# Fitting an antibody Fv to the C-terminal domain protein of a bacterial aminopeptidase N

A helical surface rich in alanine and glycine poses an awkward chemical problem: a binder has to cover small side chains and exposed backbone while accommodating the charged groups scattered among them. Here that surface belonged to an aminopeptidase N C-terminal domain-containing protein from Burkholderiales.

Target sequence: VHVDTFNTVYGNPNRARALVFCFCGANPAQFHAADGSGYSLWAEQVVALDALNPQVAARLARMLERWRAYVPALREPMRGALAAVAGQVGSRDVIEVVRKALG

Starting Fv: VH: EVQLQQSGAEVVRSGASVKLSCTASGFTYSSFLVHWVKQRPEKGLEWIGWIFSSGQTQYVPKFQGKATMTADTSSNTAYLQLSSLTSEDTAVYYCNALELGGRPPPDYWGQGTLVTVSA VL: DIVMTQSQKFMSTSVGDRVSITCKASQNVNYALAWYQQKPGQSPKLMIYSADFRYTGVPDRFTGSGSGTDFTLTISNMQSEDLADYFCQQTYNIPPTFGAGTKLELK

Computed backbone of the complex, before any changes:
Amino acid sequence: VHVDTFNTVYGNPNRARALVFCFCGANPAQFHAADGSGYSLWAEQVVALDALNPQVAARLARMLERWRAYVPALREPMRGALAAVAGQVGSRDVIEVVRKALG
Amino acid sequence: EVQLQQSGAEVVRSGASVKLSCTASGFTYSSFLVHWVKQRPEKGLEWIGWIFSSGQTQYVPKFQGKATMTADTSSNTAYLQLSSLTSEDTAVYYCNALELGGRPPPDYWGQGTLVTVSA
Amino acid sequence: DIVMTQSQKFMSTSVGDRVSITCKASQNVNYALAWYQQKPGQSPKLMIYSADFRYTGVPDRFTGSGSGTDFTLTISNMQSEDLADYFCQQTYNIPPTFGAGTKLELK
Repeated sequence: VHVDTFNTVYGNPNRARALVFCFCGANPAQFHAADGSGYSLWAEQVVALDALNPQVAARLARMLERWRAYVPALREPMRGALAAVAGQVGSRDVIEVVRKALG
Repeated sequence: EVQLQQSGAEVVRSGASVKLSCTASGFTYSSFLVHWVKQRPEKGLEWIGWIFSSGQTQYVPKFQGKATMTADTSSNTAYLQLSSLTSEDTAVYYCNALELGGRPPPDYWGQGTLVTVSA
Repeated sequence: DIVMTQSQKFMSTSVGDRVSITCKASQNVNYALAWYQQKPGQSPKLMIYSADFRYTGVPDRFTGSGSGTDFTLTISNMQSEDLADYFCQQTYNIPPTFGAGTKLELK
């Protein structure tokens, strides 16, 4: 994926919303892969979108908000991804979501 | 378990370029975020930018044109190239990496690479 | 750029003391504030992120607090291995910026 293509998609709220939510919501087996690769992609998108479109970034961040409700094998990967995001983001929208999830 | 090994110290002439490397081992996931940080004793710590393993970058405006970050996921190596070197570029350069996939070890830093720019 | 000010460059302390290091941002940075520890000859280590979350492996005696513009790193029951430089860093705006540091020294 080229950076320019990625930025164009994520700079357009409608396309960025569709692409990100489609991946995270429509591919649960891949999103929750045991190797954590789905959460890695999620974290990258939240961090990248935080400066560009905080409202979309926050909606994406909420997908891991309920990490404590998942099976034990997924909880630590999900918590770790939330912690990685929490250290990298500055927008009020995303920080509120991630702090509530980790608190 | 994550270990970051940075390339060795460099002595380079003013006006030249240098390319530093940062190789990670122990990552569980395919995606990571690498920061590059400049440290001079008298000026403290300065963030240069970050690069995702996907190649997506963000630079501090002061380092636009000075620094170029790239990554090679096949070798788990991030690179920082500094161009048109001046005495102001003499510093220790650190890489810092995070796994983005949900079981982050503590924040990991490379050992630092000293770059000395001679007149 | 957001300027991060650590008003004390040096603090004298003793083992067992409670130590508070302050950091002031030139504008509101919400909770987007980290604390790093750096010992001589070593790279920085993340201690606190998002103002008050302890990073993995950081002892309980380290506590971050504050929001907005005024932040504090508190070390209760100071240990000899805690002697180091401590830097705050905001991640609210690009460029993320660091304070100049506070060095803890024995009395």

All structures and binding outcomes here were computed, and none was tested experimentally. Residues are numbered sequentially along each chain, without an antibody numbering scheme. Each variant was built from, and compared with, the best design so far, called the reference.

## Heavy-chain F52L

F52L gave a poorer predicted binder. In CDR-H2, the phenylalanine had rested against target E44 and V47. The variant could not be placed reliably, so it is only an inference that leucine covered this patch less well than a flat ring.

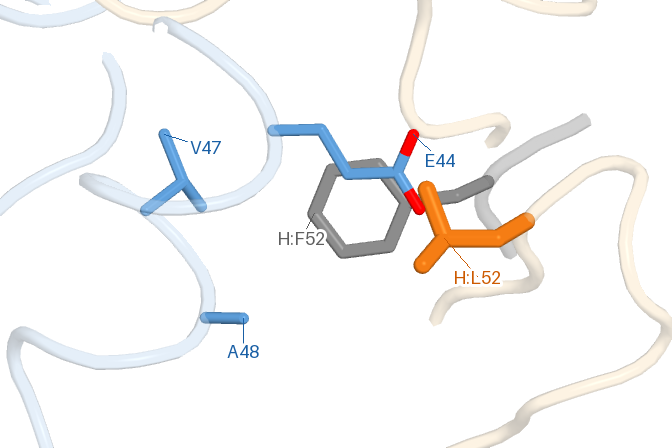
Heavy-chain F52L, overlaid on the earlier pose, with the old side chain gray, the new one orange and target E44, V47 and A48 blue. Only one of the repeated predictions is pictured each time, with dashes for its possible hydrogen bonds; some don't hold up in repeat predictions, and the text doesn't count them.

## Light-chain P96R

With P96R, the Fv was a far better predicted binder and became the reference. The CDR-L3 proline had made no steady contact, whereas arginine hydrogen-bonded to target Q88 and the backbone of G87. Its length and donor groups probably let it reach acceptors that proline could not serve. Heavy-chain W50 also gained packing against target V47, although some contacts elsewhere disappeared, including the bond from light-chain T91 to the target V89 backbone.

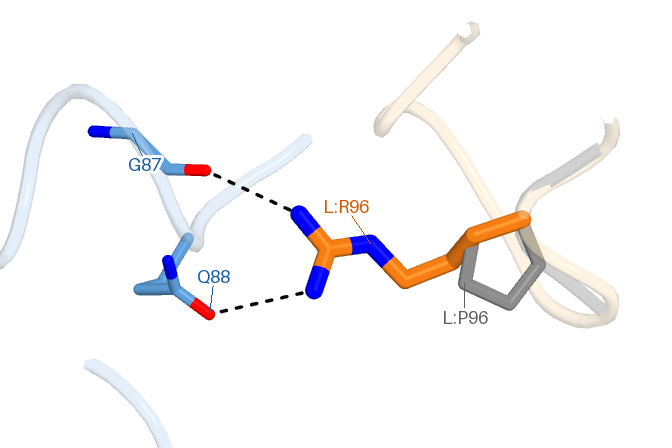
Light-chain P96R beside target G87 and Q88.

## Heavy-chain Y29G

Predicted binding was about the same after Y29G, which was not kept. The CDR-H1 tyrosine had lain against target D35, G36 and S40 and bonded to the D35 backbone. Glycine gave all this up, suggesting that these contacts contributed little.

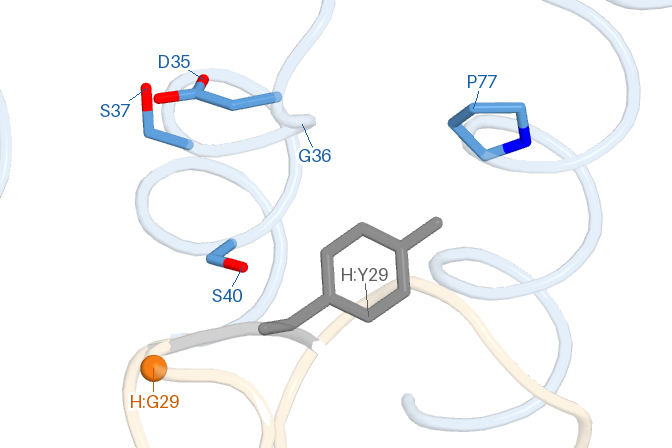
Heavy-chain Y29G near target D35, G36 and S40.

## Heavy-chain E99D with light-chain F53D/T91V/Y92G

This combination was a poorer predicted binder. Light-chain F53 had packed against target R99 and L102, but aspartate only grazed R99 despite its complementary charge. Light-chain Y92G lost most of the contact with target G90, while light-chain V91 and heavy-chain D99 offered little or none. Lost aromatic packing is a plausible cause, though no mutation was isolated.

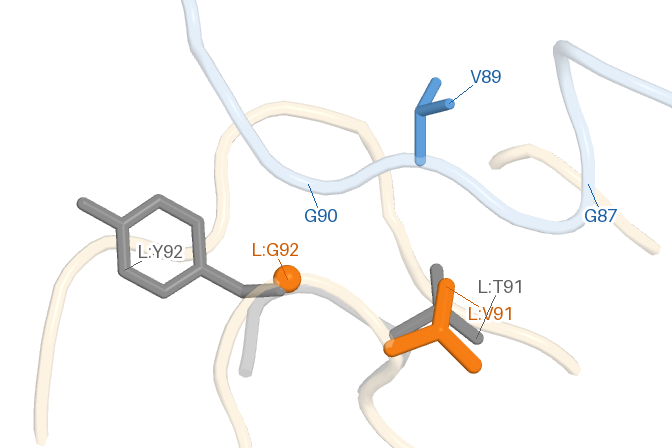
Light-chain T91V/Y92G with target G87, V89 and G90.

## Heavy-chain L98V/G102P with light-chain Y49E/T91D

These mutations produced a far poorer predicted binder. Light-chain Y49, a framework residue, had covered target A83, A86 and G87, and glutamate made no steady contact. Light-chain D91 put a negative charge near the target's G87 to G90 stretch, perhaps unfavorably close to backbone carbonyls. Heavy-chain V98 kept target Q88 but lost A84. New packing of heavy-chain P102 against target G36 and P77 did not rescue the set.

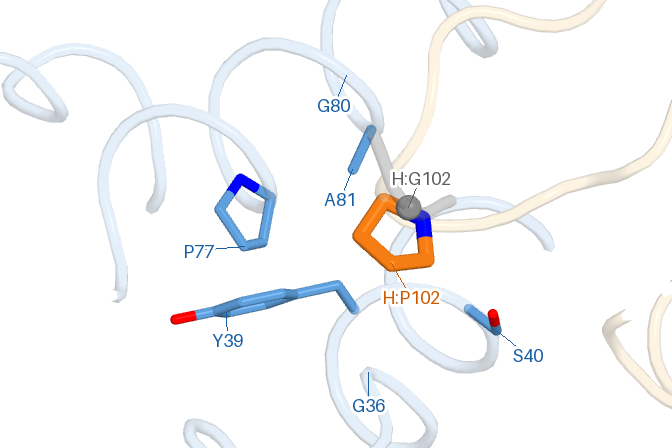
Heavy-chain G102P near target G36, S40, P77 and A81.

## Heavy-chain S53G/G101H with light-chain F53L/T91A

The result was a poorer predicted binder. New hydrogen bonds joined heavy-chain H101 to target S40 and the light-chain A91 backbone to target G90. However, light-chain L53 lost the ring's packing against target R99 and L102, and heavy-chain G53 lost a marginal contact with target E44, to which heavy-chain S31 also stopped bonding. The losses apparently outweighed the new bonds.

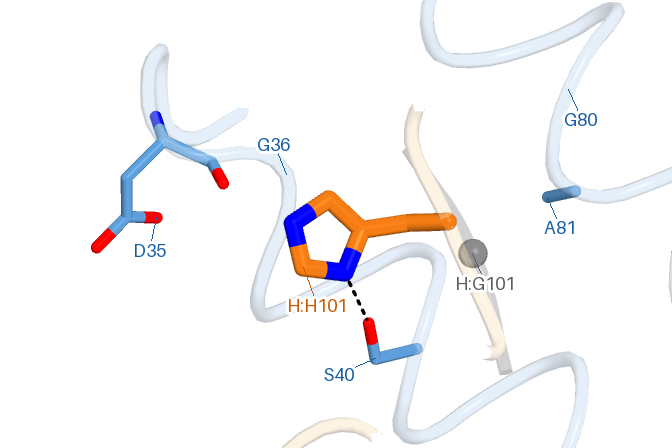
Heavy-chain G101H with target D35, S40, G80 and A81.

## Light-chain T91I/R96P

T91I/R96P made the Fv a poorer predicted binder. Isoleucine added packing against target Q88 and V89, but restoring proline removed the hydrogen bonds to G87 and Q88. This fit the earlier gain from arginine, although a cost from isoleucine could not be excluded.

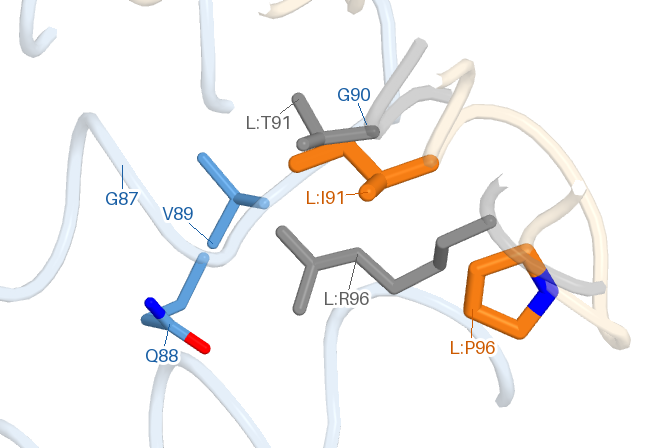
Light-chain T91I/R96P beside target G87, Q88, V89 and G90.

## Heavy-chain S31T/L98I/G101R/R103S

Together, these yielded a poorer predicted binder. In CDR-H3, R101 bonded to the target D35 backbone and S103 to target E76 and R79, while CDR-H2 gained bonds to target E44. Against that, T31 lost the serine's bond to target E44, and I98 lost packing against target A84. The contacts did not clearly explain the decline.

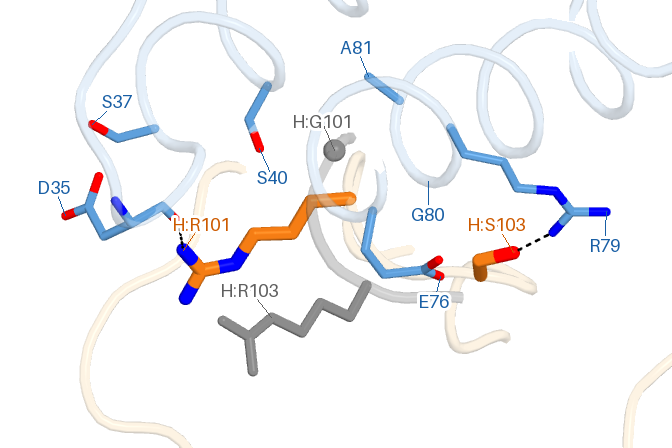
Heavy-chain G101R/R103S near target D35, E76 and R79.

## Light-chain D52Y

The D52Y variant was a poorer predicted binder. The CDR-L2 aspartate had formed a salt bridge with target R99. Tyrosine merely packed there, and neighboring light-chain S50 lost a hydrogen bond to the same arginine. This single mutation suggested that R99 favored a charged partner at this position.

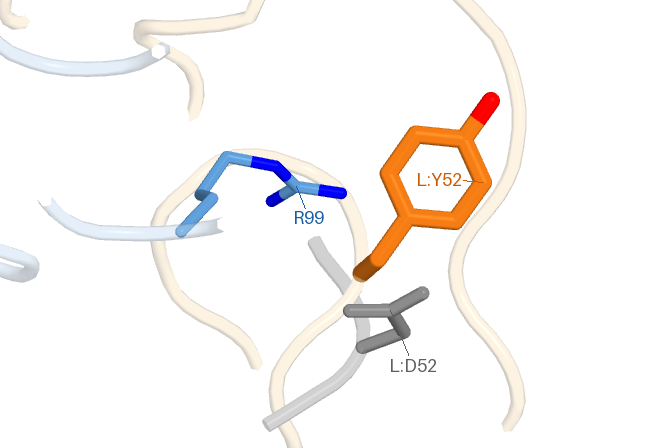
Light-chain D52Y beside target R99.

## Heavy-chain Q56R/P104G/D107T with light-chain Y92R

This set gave a better predicted binder and was carried forward as the reference. Heavy-chain Q56 had only brushed the target, whereas arginine formed a salt bridge with target E44 and lay against Y10 and A48. Light-chain R92 packed against target G90, as tyrosine had. Heavy-chain G104 made scant contact and T107 no steady one. The salt bridge was the most visible change, but that did not establish it as the cause.

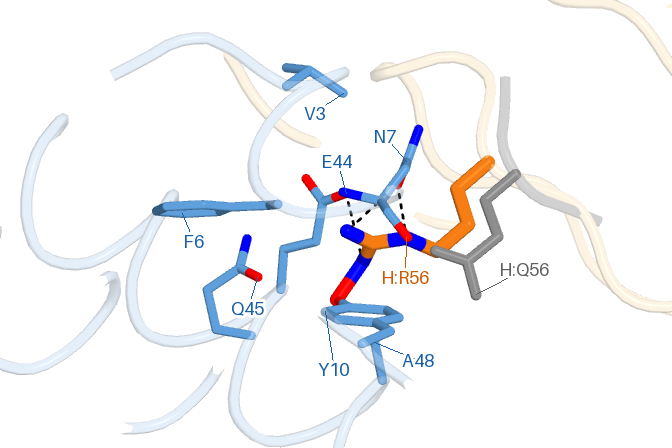
Heavy-chain Q56R with target Y10, E44 and A48.

## Heavy-chain L100F with light-chain R92W

The pair made a poorer predicted binder. Heavy-chain F100 kept target A43 but traded E44 for S40, and heavy-chain S54 lost its bond to E44. Light-chain W92 touched target S91 as well as G90. The bulkier residue at heavy-chain 100 may have disturbed the arrangement around E44, though either mutation could have been responsible.

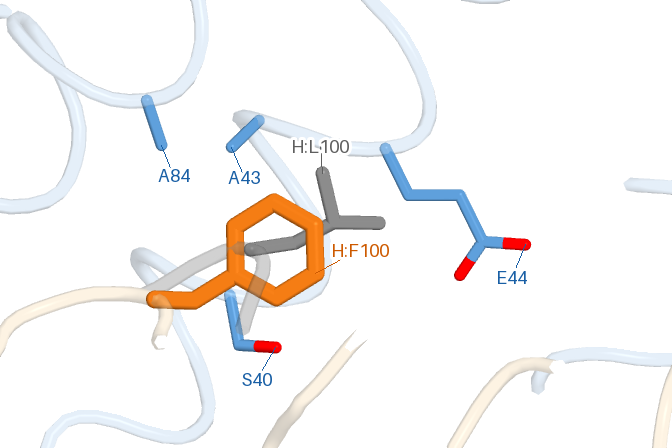
Heavy-chain L100F near target S40, A43, E44 and A84.

## Heavy-chain W50F

W50F left predicted binding essentially unchanged, so tryptophan stayed. Both rings packed against target V47, suggesting that the smaller aromatic was enough for this hydrophobic contact.

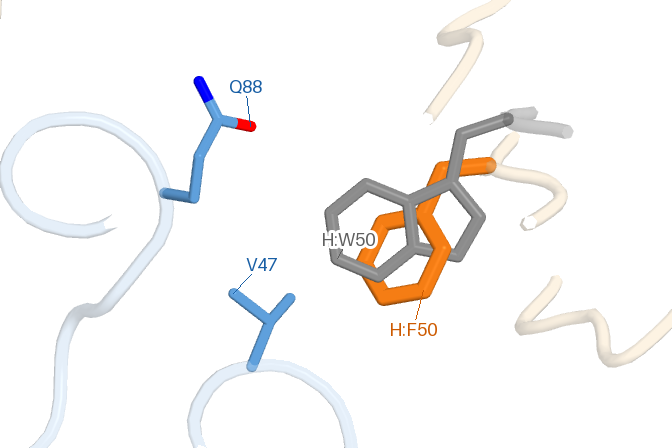
Heavy-chain W50F with target V47 and Q88.

## Heavy-chain R56L

R56L was a comparable predicted binder and was not adopted. Leucine lost the salt bridge to target E44 and the packing against Y10 and A48. Those interactions therefore seemed dispensable, and unlikely to explain the earlier gain alone.

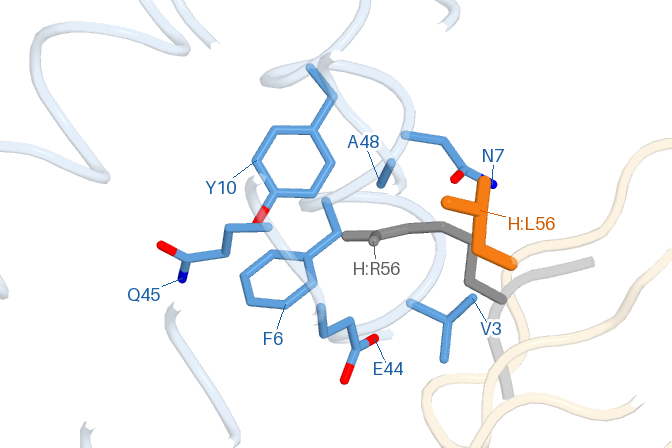
Heavy-chain R56L near target Y10, E44 and A48.

## Heavy-chain R56Q with light-chain R92Y

Reverting both positions gave a poorer predicted binder. Glutamine hydrogen-bonded to target E44 and touched F6, while tyrosine retained packing against target G90. Since heavy-chain 56 had tolerated leucine, light-chain 92 was a reasonable suspect, but its contacts offered no explanation, and glutamine or the pairing could also have mattered.

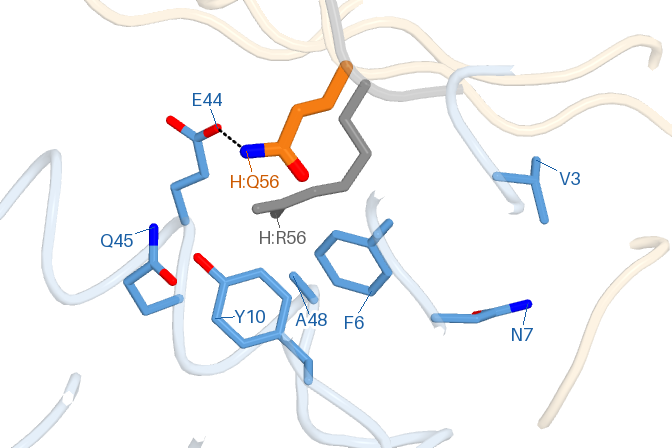
Heavy-chain R56Q with target F6, Y10, E44 and A48.

## Light-chain Y31T/R92L

Y31T/R92L came out about level in predicted binding, and the reference stood. In CDR-L1, threonine only skimmed target I95 and R99, where tyrosine had packed. Leucine maintained the contact with target G90, so a positive charge at light-chain 92 did not appear essential, at least in this pairing.

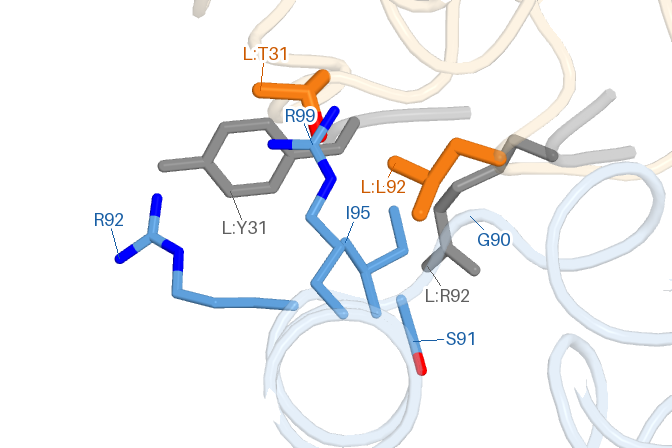
Light-chain Y31T/R92L near target G90, I95 and R99.

## Heavy-chain Y29L with light-chain Y49L

This variant was a poorer predicted binder. Heavy-chain L29 lost contact with target G36. Light-chain L49 still covered target A86 and G87, but nearby light-chain S50 lost a bond to target R99, and F53 stopped packing against it. Given the earlier tolerance of glycine at heavy-chain 29, disruption around R99 seemed the likelier cause.

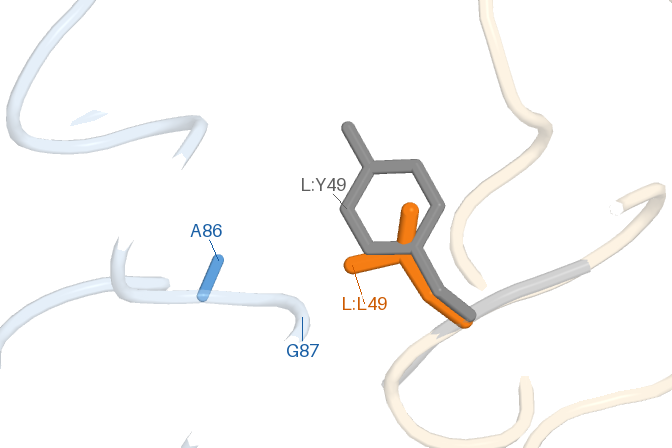
Light-chain Y49L beside target A86 and G87.

## Heavy-chain P105G/P106L

P105G/P106L produced a better predicted binder, which became the reference. Neither CDR-H3 proline had made steady contact. Afterwards, G105 only grazed target G80 and A84, and L106 still had no steady contact, but heavy-chain L100 gained packing against target S40. Removing the prolines may have let the loop settle more favorably.

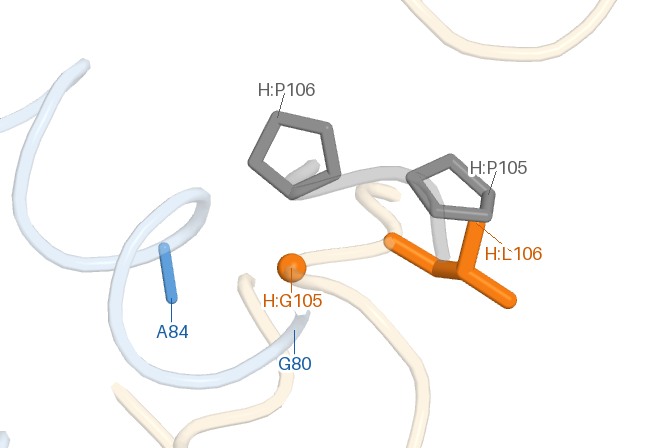
Heavy-chain P105G/P106L near target G80 and A84, with the old binder overlaid on the new pose.

## The final design

The best design carried heavy-chain Q56R/P104G/P105G/P106L/D107T and light-chain Y92R/P96R. It was a far better predicted binder than the starting Fv, with a confidently modelled interface.

Final Fv: VH: EVQLQQSGAEVVRSGASVKLSCTASGFTYSSFLVHWVKQRPEKGLEWIGWIFSSGRTQYVPKFQGKATMTADTSSNTAYLQLSSLTSEDTAVYYCNALELGGRGGLTYWGQGTLVTVSA VL: DIVMTQSQKFMSTSVGDRVSITCKASQNVNYALAWYQQKPGQSPKLMIYSADFRYTGVPDRFTGSGSGTDFTLTISNMQSEDLADYFCQQTRNIPRTFGAGTKLELK

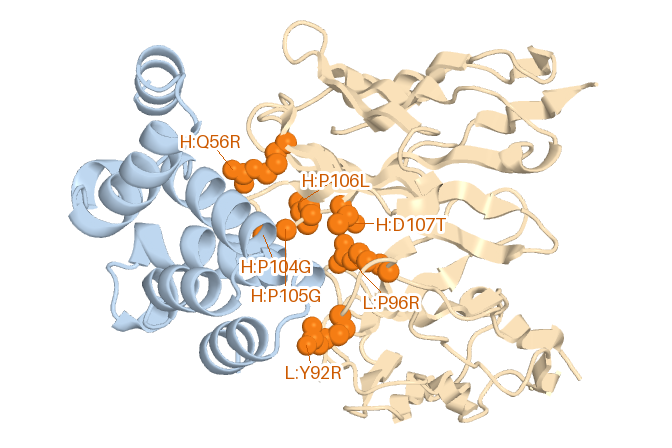
The final complex, with the target pale blue, the binder pale orange and side chains that differ from the start as orange spheres.

## What this target wants from a binder

The predictions most clearly favored arginine at light-chain 96, donating hydrogen bonds around target G87 and Q88. In the final model it bonded to the Q88 backbone, while heavy-chain L33, H35 and L98 also engaged that residue.

At target R99, the predictions favored an acidic light-chain D52, accompanied by hydrogen bonds from S50 and the aromatic ring of F53, with Y49 covering target A86 and G87 nearby. Around target E44 and V47, they favored an aromatic heavy-chain F52 and accepted either tryptophan or phenylalanine at heavy-chain 50. Heavy-chain S54 and L100 completed that patch. Both sets of mutations that removed CDR-H3 prolines also improved predicted binding, although no single proline was tested alone.

The predictions argued against giving up the R99 salt bridge or the heavy-chain F52 ring. Variants that replaced light-chain Y49, F53 or T91, or heavy-chain L98 or L100, also fared worse, though always alongside other mutations. Extra hydrogen bonds elsewhere were no guarantee of better predicted binding.